Interviewer: The target is a bacterial high-potential iron-sulfur protein: MTDETSRRNVLRAGLGMLAGALIPARALAQQKIAQKLVQYQEKPKGPQECDNCLHFVPPASCKMVDGKINPKGWCQLYAPKPKS

The starting nanobody, numbered sequentially along its chain: QVQLQESGGGLVQAGGSLRLSCAASGGVSSILLAAWFRQAPGKAREFAAGILGRRGYTDYEDSVKGRFTISRDNAKNTMYLQMNSLKPEDTAVYYCAAVTRVYDYSRGGYVHEMYWGKGTQVTVSS

Predicted structure:
């Protein structure tokens, strides 16, 4: 169960109650696919690698795949970033 | 819009079997990956079984391996979970999930999107 709230020390703004209200929605949005299922590897596949993948979240995470992600890795869910 | 609908849940005695179905609709072009997750009362949603690609590479959580079998019927855009030798600890809401390739016009290319069903309750009585 990931969640956005536990980090927010939110402050301080006296917000304590927001944490309770958000729990159910966060559980649904945070599930990620196991690395084994998507055949994750710590080596690139040709020019494709996590650090040029649309789903990469620096420094070592992915929006869709669970666990620590090597920026030079690759998996079957690879999608290229659009050119800037 | 892609939609996933689970069916086949229900109440069953320990040692029994159920077969869950997950039908995809709404302009599905291709399903790259399909999976079943489950959420027991008071616990986080967890992966149970998944199937990747047309060749059908499968993976299972250790607690269900040998008892659950995931399969797919590409012609019907439907995924199945055969659950045998059910135990009370298998009681959970079972969610179907699918990753499809979709064209993103704002990016000018294909991306992968993950979709979820609403869940179907499985209750195993002791």
């Amino acid at each position: 169960m990931t969640d956005e709230t536990s980090r927010r020390n939110v402050l301080r703004a006296g917000l304590g109650m927001l944490a309770g209200a958000l729990i159910p929605a966060r559980a649904l949005a945070q599930q990620k696919i196991a690395q084994k299922l998507v055949q994750y590897q710590e080596k690139p596949k040709g020019p494709q690698e996590c650090d040029n993948c649309l789903h990469f979240v620096p420094p070592a995470s992915c929006k869709m795949v669970d666990g620590k992600i090597n920026p030079k890795g690759w998996c079957q869910l690879y999608a290229p970033k659009p050119k800037s | 819009q892609v939609q996933l609908q689970e069916s086949g849940g229900g109440l069953v005695q320990a040692g029994g079997s159920l077969r869950l179905s997950c039908a995809a609709s709404g302009g599905v072009s291709s399903i790259l990956l399909a999976a079943w997750f489950r959420q027991a009362p008071g616990k986080a949603r967890e992966f149970a079984a998944g199937i990747l690609g047309r060749r059908g590479y499968t993976d299972y959580e250790d607690s269900v391996k040998g008892r659950f079998t995931i399969s797919r019927d590409n012609a019907k855009n439907t995924m199945y979970l055969q659950m045998n030798s059910l135990k009370p600890e298998d009681t959970a809401v079972y969610y179907c999930a699918a990753v499809t390739r979709v064209y993103d016009y704002s990016r000018g290319g294909y991306v992968h999107e993950m979709y979820w069903g609403k869940g179907t309750q499985v209750t195993v009585s002791s």

Designer: All structures and outcomes here are predictions from a structural model, plausible but not verified by measurement.

Interviewer: The first trial makes two replacements in the nanobody's CDR3, V99E and R107K. What do those residues touch?

Designer: Val99 rests against the target's Met64, and Arg107 against its Leu54 and Pro82. The variant comes out behind the starting design in the prediction, with no reliable placement on the target. A charge beside greasy methionine may be costly, though either replacement could be responsible.

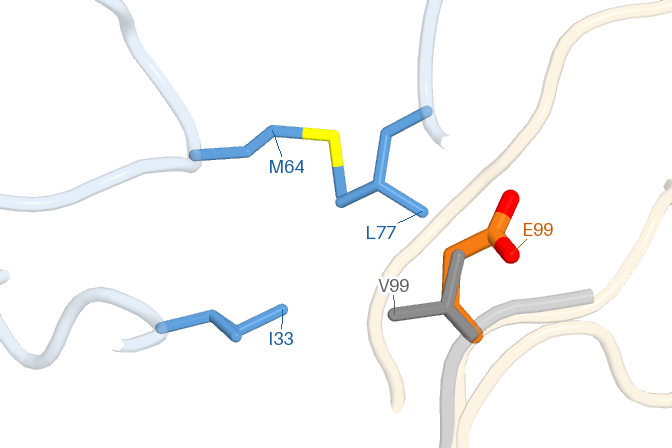
V99E overlaid near target Ile33, Met64 and Leu77, with the old side chain gray, the new one orange and target residues blue. Throughout, dashed lines are the polar contacts of just the one model drawn; a bond that most other predictions lack is treated as absent in the text.

Interviewer: What about L52F with V99Q?

Designer: Leu52, in CDR2, nestles against target Leu37, Val38, Gln39 and Gln76, while Val99 meets Met64. This pair falls behind the parent, the best design so far, and its docking is uncertain. The ring may crowd that niche, or glutamine may be too polar.

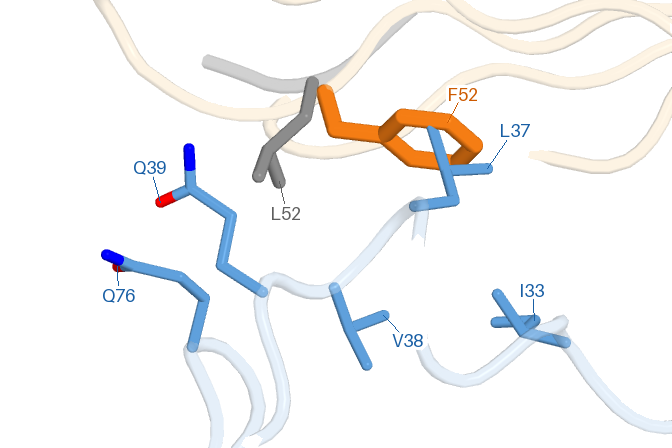
L52F overlaid beside target Leu37, Val38, Gln39 and Gln76.

Interviewer: And Y110V, in CDR3?

Designer: Tyr110 only grazes the target's Ala79. The prediction stays about level. Valine brushes target Leu54 and Ala79, while the nanobody's Arg107 leaves Leu54. The ring probably contributes little.

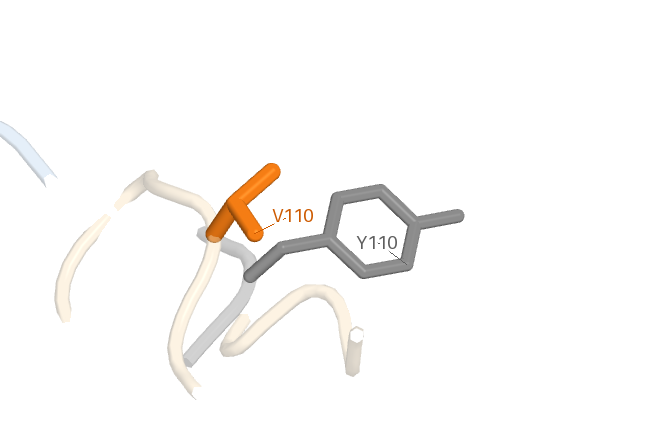
Y110V, with no target residue close enough to draw.

Interviewer: How does L32A with L52Y fare?

Designer: Leu32, in CDR1, leans on target Leu77, and Leu52 fills its niche by Val38. The prediction puts this variant behind, without a dependable pose. Both aromatics at 52 have now accompanied a setback, suggesting limited room, but trimming Leu32 could also matter.

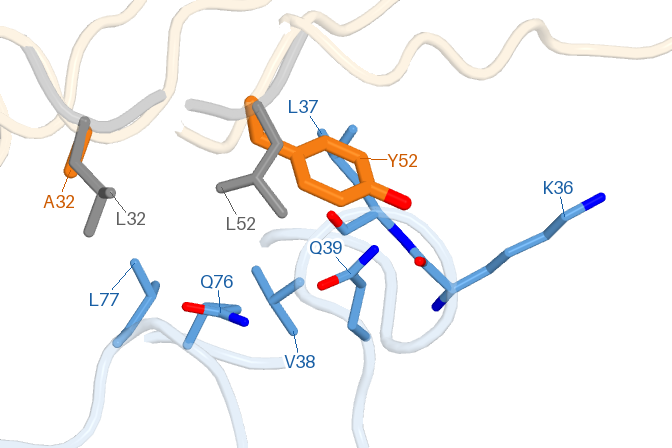
L52Y and L32A overlaid near target Leu37, Val38, Gln76 and Leu77.

Interviewer: Next, D59N with V99G?

Designer: Asp59, in CDR2, touches target Leu37 and forms a salt bridge with Lys36; Val99 covers Met64. The pair comes out behind, and no clear binding mode is predicted. Losing either the charge or valine's nonpolar surface might explain it.

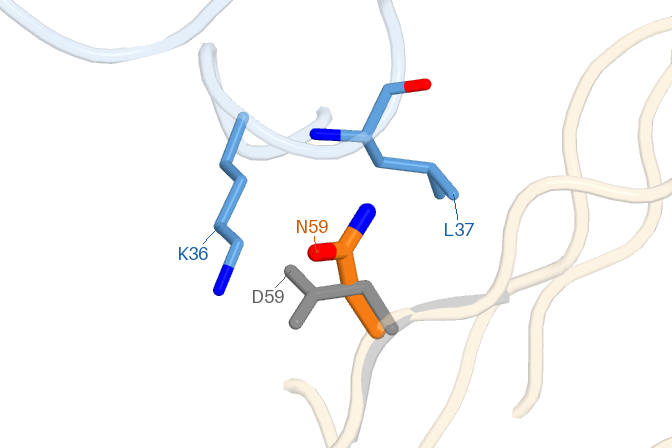
D59N overlaid beside target Lys36 and Leu37.

Interviewer: What does H112S do?

Designer: His112, in CDR3, contacts target Met64 and Leu77 and hydrogen-bonds to the latter's backbone. The outcome is essentially unchanged. Serine keeps Met64, touches target His55 and bonds to it through its own backbone, while the nanobody's Val99 reaches Leu77. These gains may offset the loss.

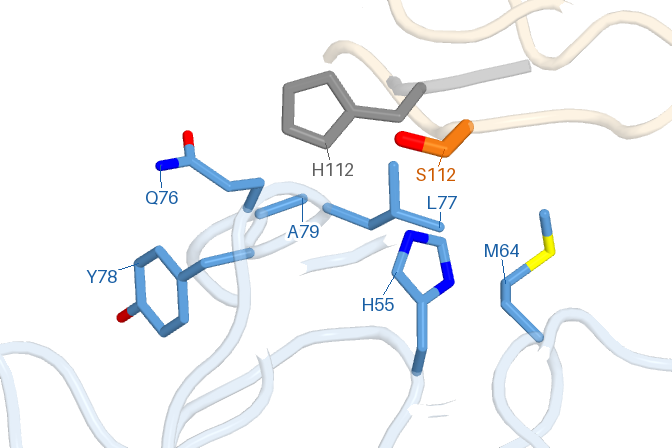
H112S among target His55, Met64 and Leu77.

Interviewer: And L33S, in CDR1?

Designer: The nanobody's Leu33 lies against target Ile33 and Leu37. The prediction comes out about even. In a different pose, serine touches Leu37 and hydrogen-bonds to its backbone, perhaps compensating for the lost hydrophobic contact.

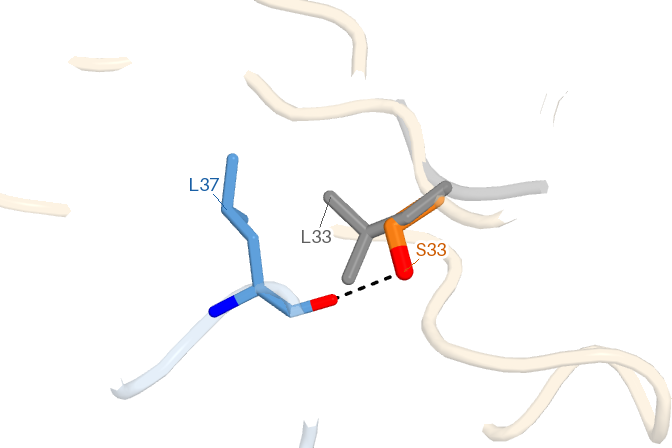
L33S beside target Leu37, with the old binder laid onto the new pose.

Interviewer: What happens with Y57N?

Designer: Tyr57, in CDR2, covers target Leu37 and Gln39. Neither design pulls ahead. Asparagine hydrogen-bonds to the backbone of target Lys36 and Leu37, and the nanobody's His112 gains a contact. However, its Asp59 salt bridge goes, as do contacts from Leu32 and Leu52, so it looks like an even exchange.

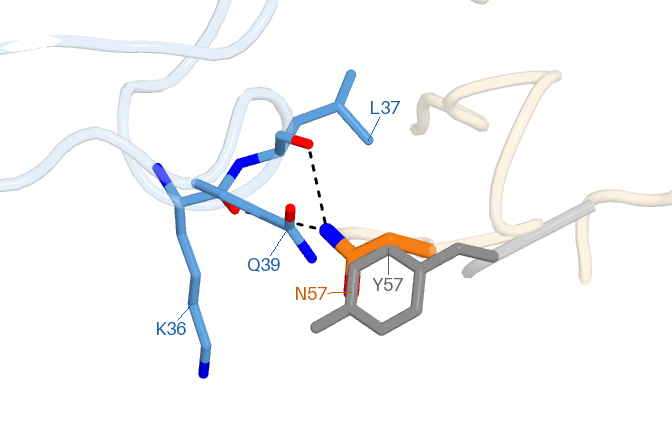
Y57N near target Lys36, Leu37 and Gln39.

Interviewer: How about Y110L?

Designer: Tyr110 has just that faint contact with target Ala79. The result is another tie. Leucine skims target Leu54 and Ala79, as valine does, consistent with a peripheral position.

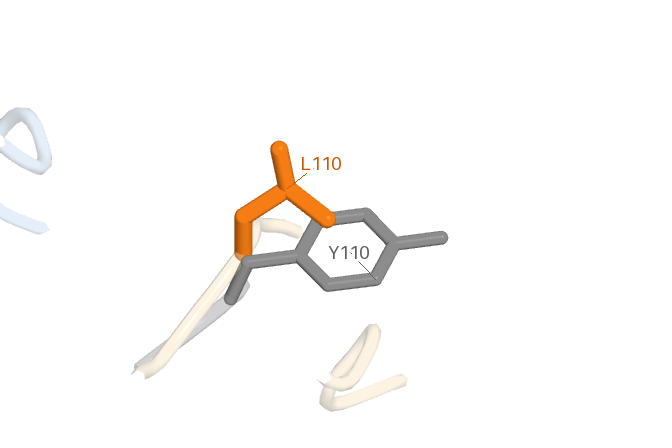
Y110L, with no target residue near enough to show.

Interviewer: And D59N paired with R107G?

Designer: Asp59 holds the bridge to target Lys36, and Arg107 lies along Leu54 and Pro82. The variant keeps pace with the parent. Asparagine retains only target Leu37, glycine hardly reaches Pro82, and the nanobody's Leu33 leaves Leu37. Both old side chains seem dispensable, which casts suspicion on the Val99 replacements in the earlier pairs.

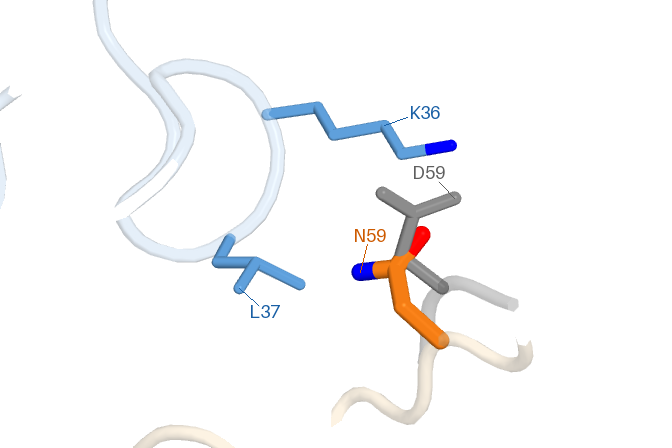
D59N next to target Lys36 and Leu37.

Interviewer: What about D59E?

Designer: Asp59 again starts out touching target Lys36 and Leu37. This one comes out ahead in the prediction and becomes the parent. Glutamate contacts both, though without the salt bridge. The nanobody's framework residues Phe37 and Phe47 gain target Ile33 and Ala34 respectively, while its Leu52 loses Val38 and Arg107 loses Leu54. The longer side chain may let the framework settle closer, but the contacts give no firm explanation.

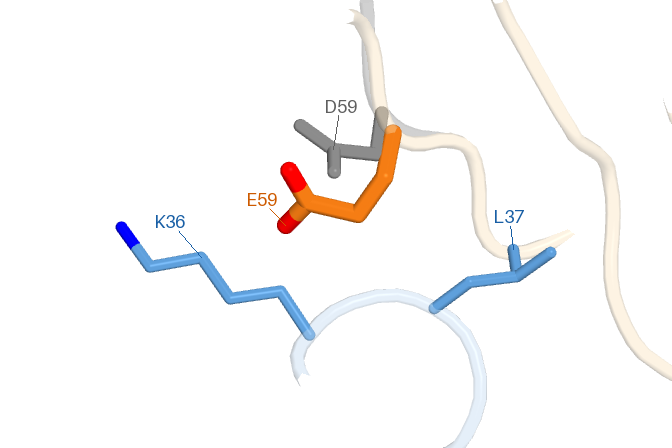
D59E beside target Lys36 and Leu37.

Interviewer: With Glu59 carried forward, what does L32K do?

Designer: Leu32 sits against target Leu77. The prediction hardly moves. Lysine only brushes target Gln76 and Leu77, while the nanobody's Val99 picks up Leu77, possibly making up the difference.

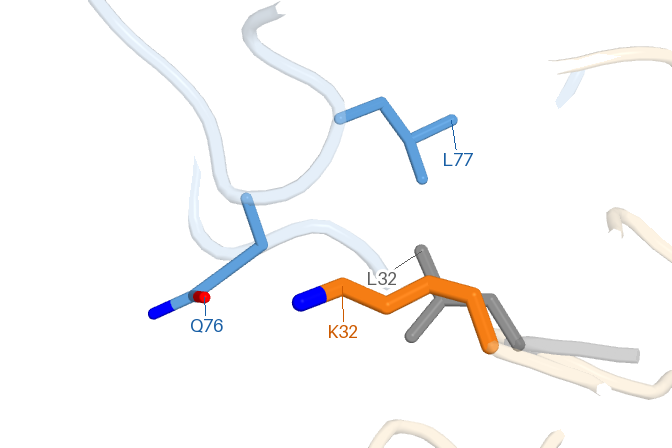
L32K near target Gln76 and Leu77.

Interviewer: And Y57I?

Designer: Tyr57 spans target Leu37 and Gln39. The variant ends up behind. Isoleucine scarcely reaches either, and the nanobody's Phe37 and Leu52 each lose a contact. It apparently offers neither tyrosine's reach nor asparagine's hydrogen bonds.

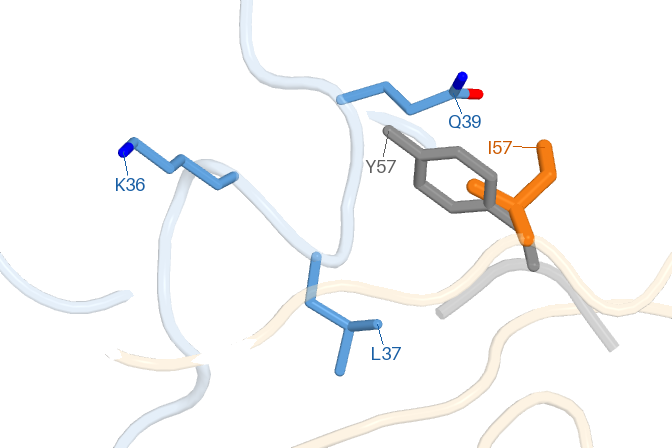
Y57I by target Lys36, Leu37 and Gln39.

Interviewer: How does H112F compare?

Designer: In this parent, His112 hydrogen-bonds to target His55 and touches it, Met64 and Leu77. The two designs finish roughly level. Phenylalanine keeps those neighbors and adds Ala79, but cannot make that bond. The nanobody's Arg107 regains a contact, while Leu32 and Phe37 each lose one. Extra surface may balance the losses.

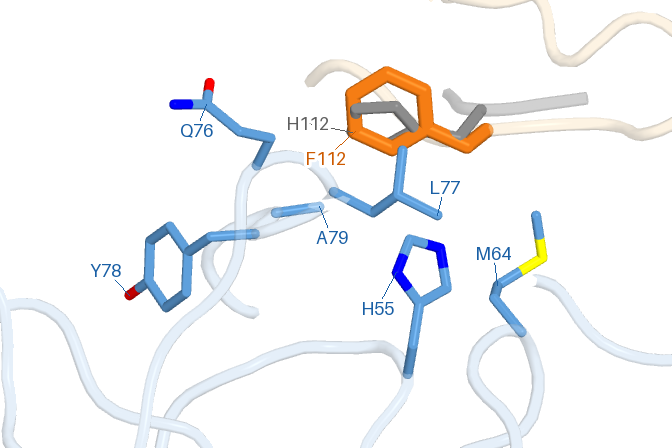
H112F among target His55, Met64, Leu77 and Ala79.

Interviewer: What about G109V with V111P, both in CDR3?

Designer: Neither Gly109 nor Val111 touches the target steadily in this parent. Together the replacements come out ahead, and both are kept. The pose shifts: both new residues meet target Leu54, and valine also reaches Pro82. The nanobody's Leu52 regains Val38 and His112 makes a backbone hydrogen bond to His55, though contacts with target Ile33 and Ala34 are lost. Covering the nonpolar patch and stiffening the loop may both help; their shares cannot be separated.

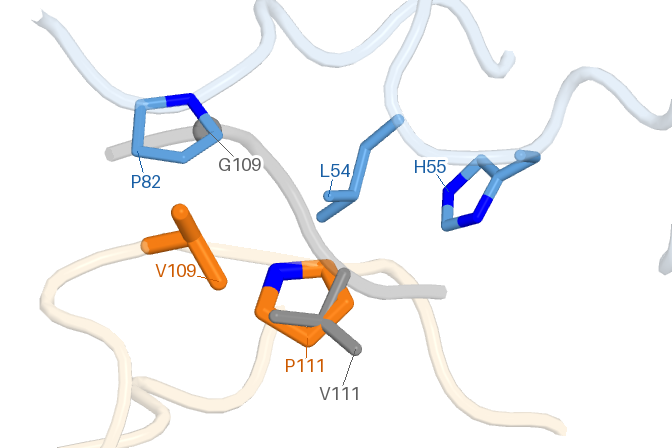
G109V and V111P near target Leu54, His55 and Pro82.

Interviewer: And I51Y, in CDR2?

Designer: Ile51 has only a glancing contact with target Leu37. The prediction places tyrosine behind. It touches no more than isoleucine does, and the pose shifts. The nanobody's Tyr60 and Val99 gain contacts, while Leu32 loses target Leu77. These changes do not clearly explain the drop.

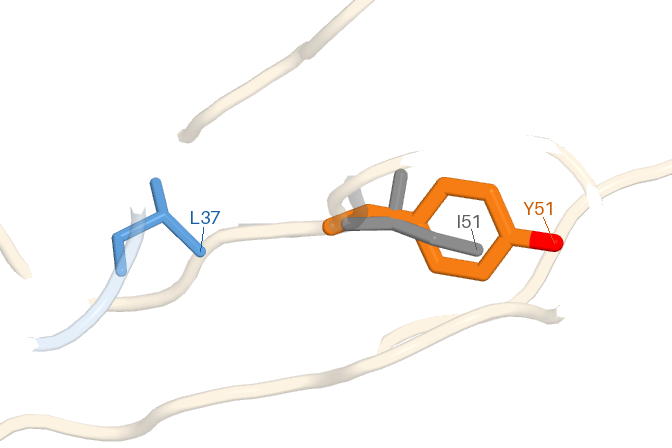
I51Y near target Leu37.

Interviewer: What comes of G50T with V109G?

Designer: Gly50, in CDR2, grazes target Leu37, and Val109 rests on Leu54 and Pro82. This variant comes out far behind, with no trustworthy pose. Removing valine gives up nonpolar surface, but earlier designs dock with Gly109, so crowding by Thr50 is also a suspect.

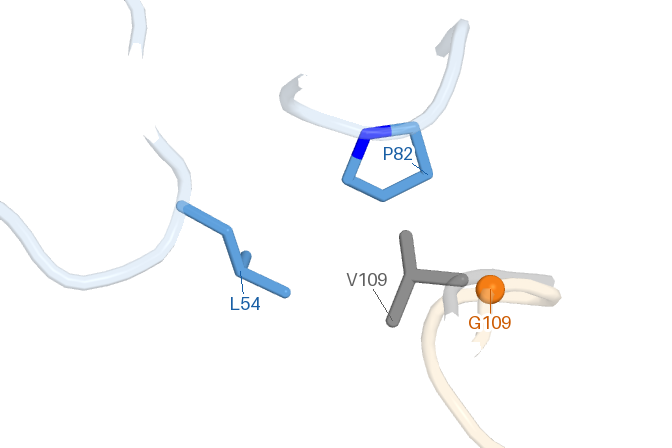
V109G beside target Leu54 and Pro82.

Interviewer: And L32K together with H112Y?

Designer: Leu32 touches target Leu77. His112 contacts Met64 and Leu77, with hydrogen bonds to His55 and the Leu77 backbone. The prediction puts the pair ahead, making it the parent. In a shifted pose, lysine lies along target Gln76 and Leu77 and hydrogen-bonds to Gln76's side chain and backbone. Tyrosine keeps the backbone bond to His55 and rests against it and Leu77, which Val99 also reaches. Since L32K alone is neutral on an earlier parent, the gain may come from tyrosine or from the combination.

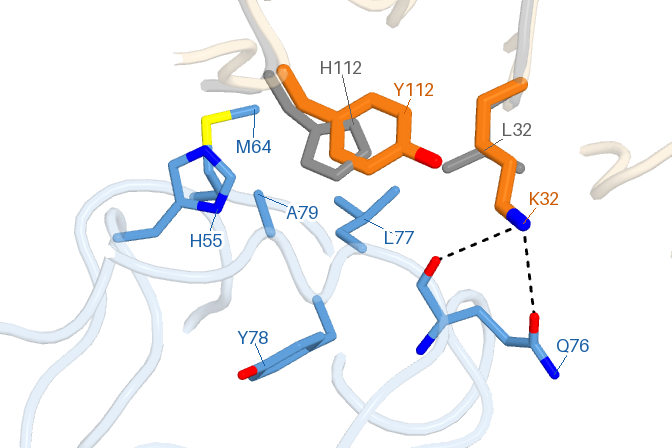
H112Y and L32K near target His55, Gln76 and Leu77.

Interviewer: What about R107T with P111V?

Designer: Arg107 now sits near the target's like-charged Lys63, and Pro111 touches Leu54. The variant comes out behind. Threonine meets target Pro82 and valine keeps Leu54, but the pose shifts and the nanobody's Val109 loses Leu54. Proline may hold the loop in shape, though threonine could share the blame.

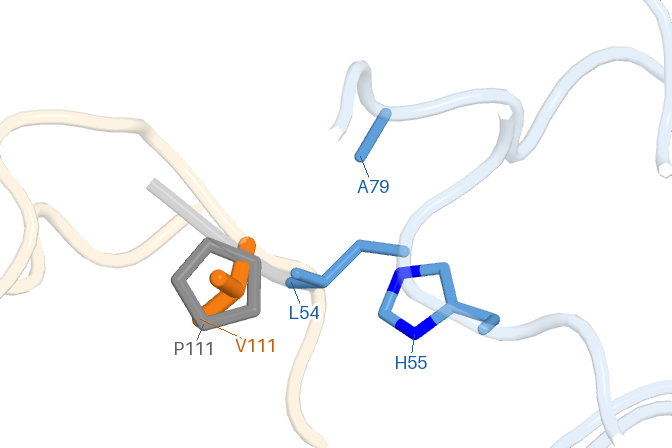
P111V near target Leu54, His55 and Ala79.

Interviewer: Which design is best overall?

Designer: The one carrying L32K, D59E, G109V, V111P and H112Y. It comes out far ahead of the start in the prediction, with moderate confidence in its interface.

Its sequence is: QVQLQESGGGLVQAGGSLRLSCAASGGVSSIKLAAWFRQAPGKAREFAAGILGRRGYTEYEDSVKGRFTISRDNAKNTMYLQMNSLKPEDTAVYYCAAVTRVYDYSRGVYPYEMYWGKGTQVTVSS

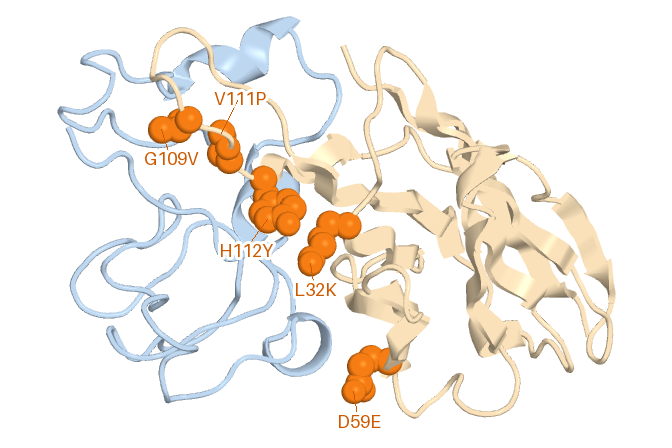
The final complex, with the target pale blue, the nanobody pale orange and side chains that differ from the start as orange spheres.

Interviewer: So what does this target want from a binder?

Designer: The predictions favor nonpolar cover edged with hydrogen bonds. Around the target's Ile33 and Leu37, that means the nanobody's Leu33, Phe47 and Met114, with Leu52 against Val38 and glutamate at 59 beside Lys36. Position 57 seems to need either reach or hydrogen bonding.

Across the site, they favor Val99 on target Met64 and Leu77, Val109 with Pro111 over the Leu54 and Pro82 patch, and Tyr112 at His55 together with Lys32 at Gln76. Position 110 appears tolerant.

They disfavor tyrosine at 51 and isoleucine at 57. On the weaker evidence of paired replacements, they also argue against aromatics at 52, threonine at 50, and polar residues or glycine at 99.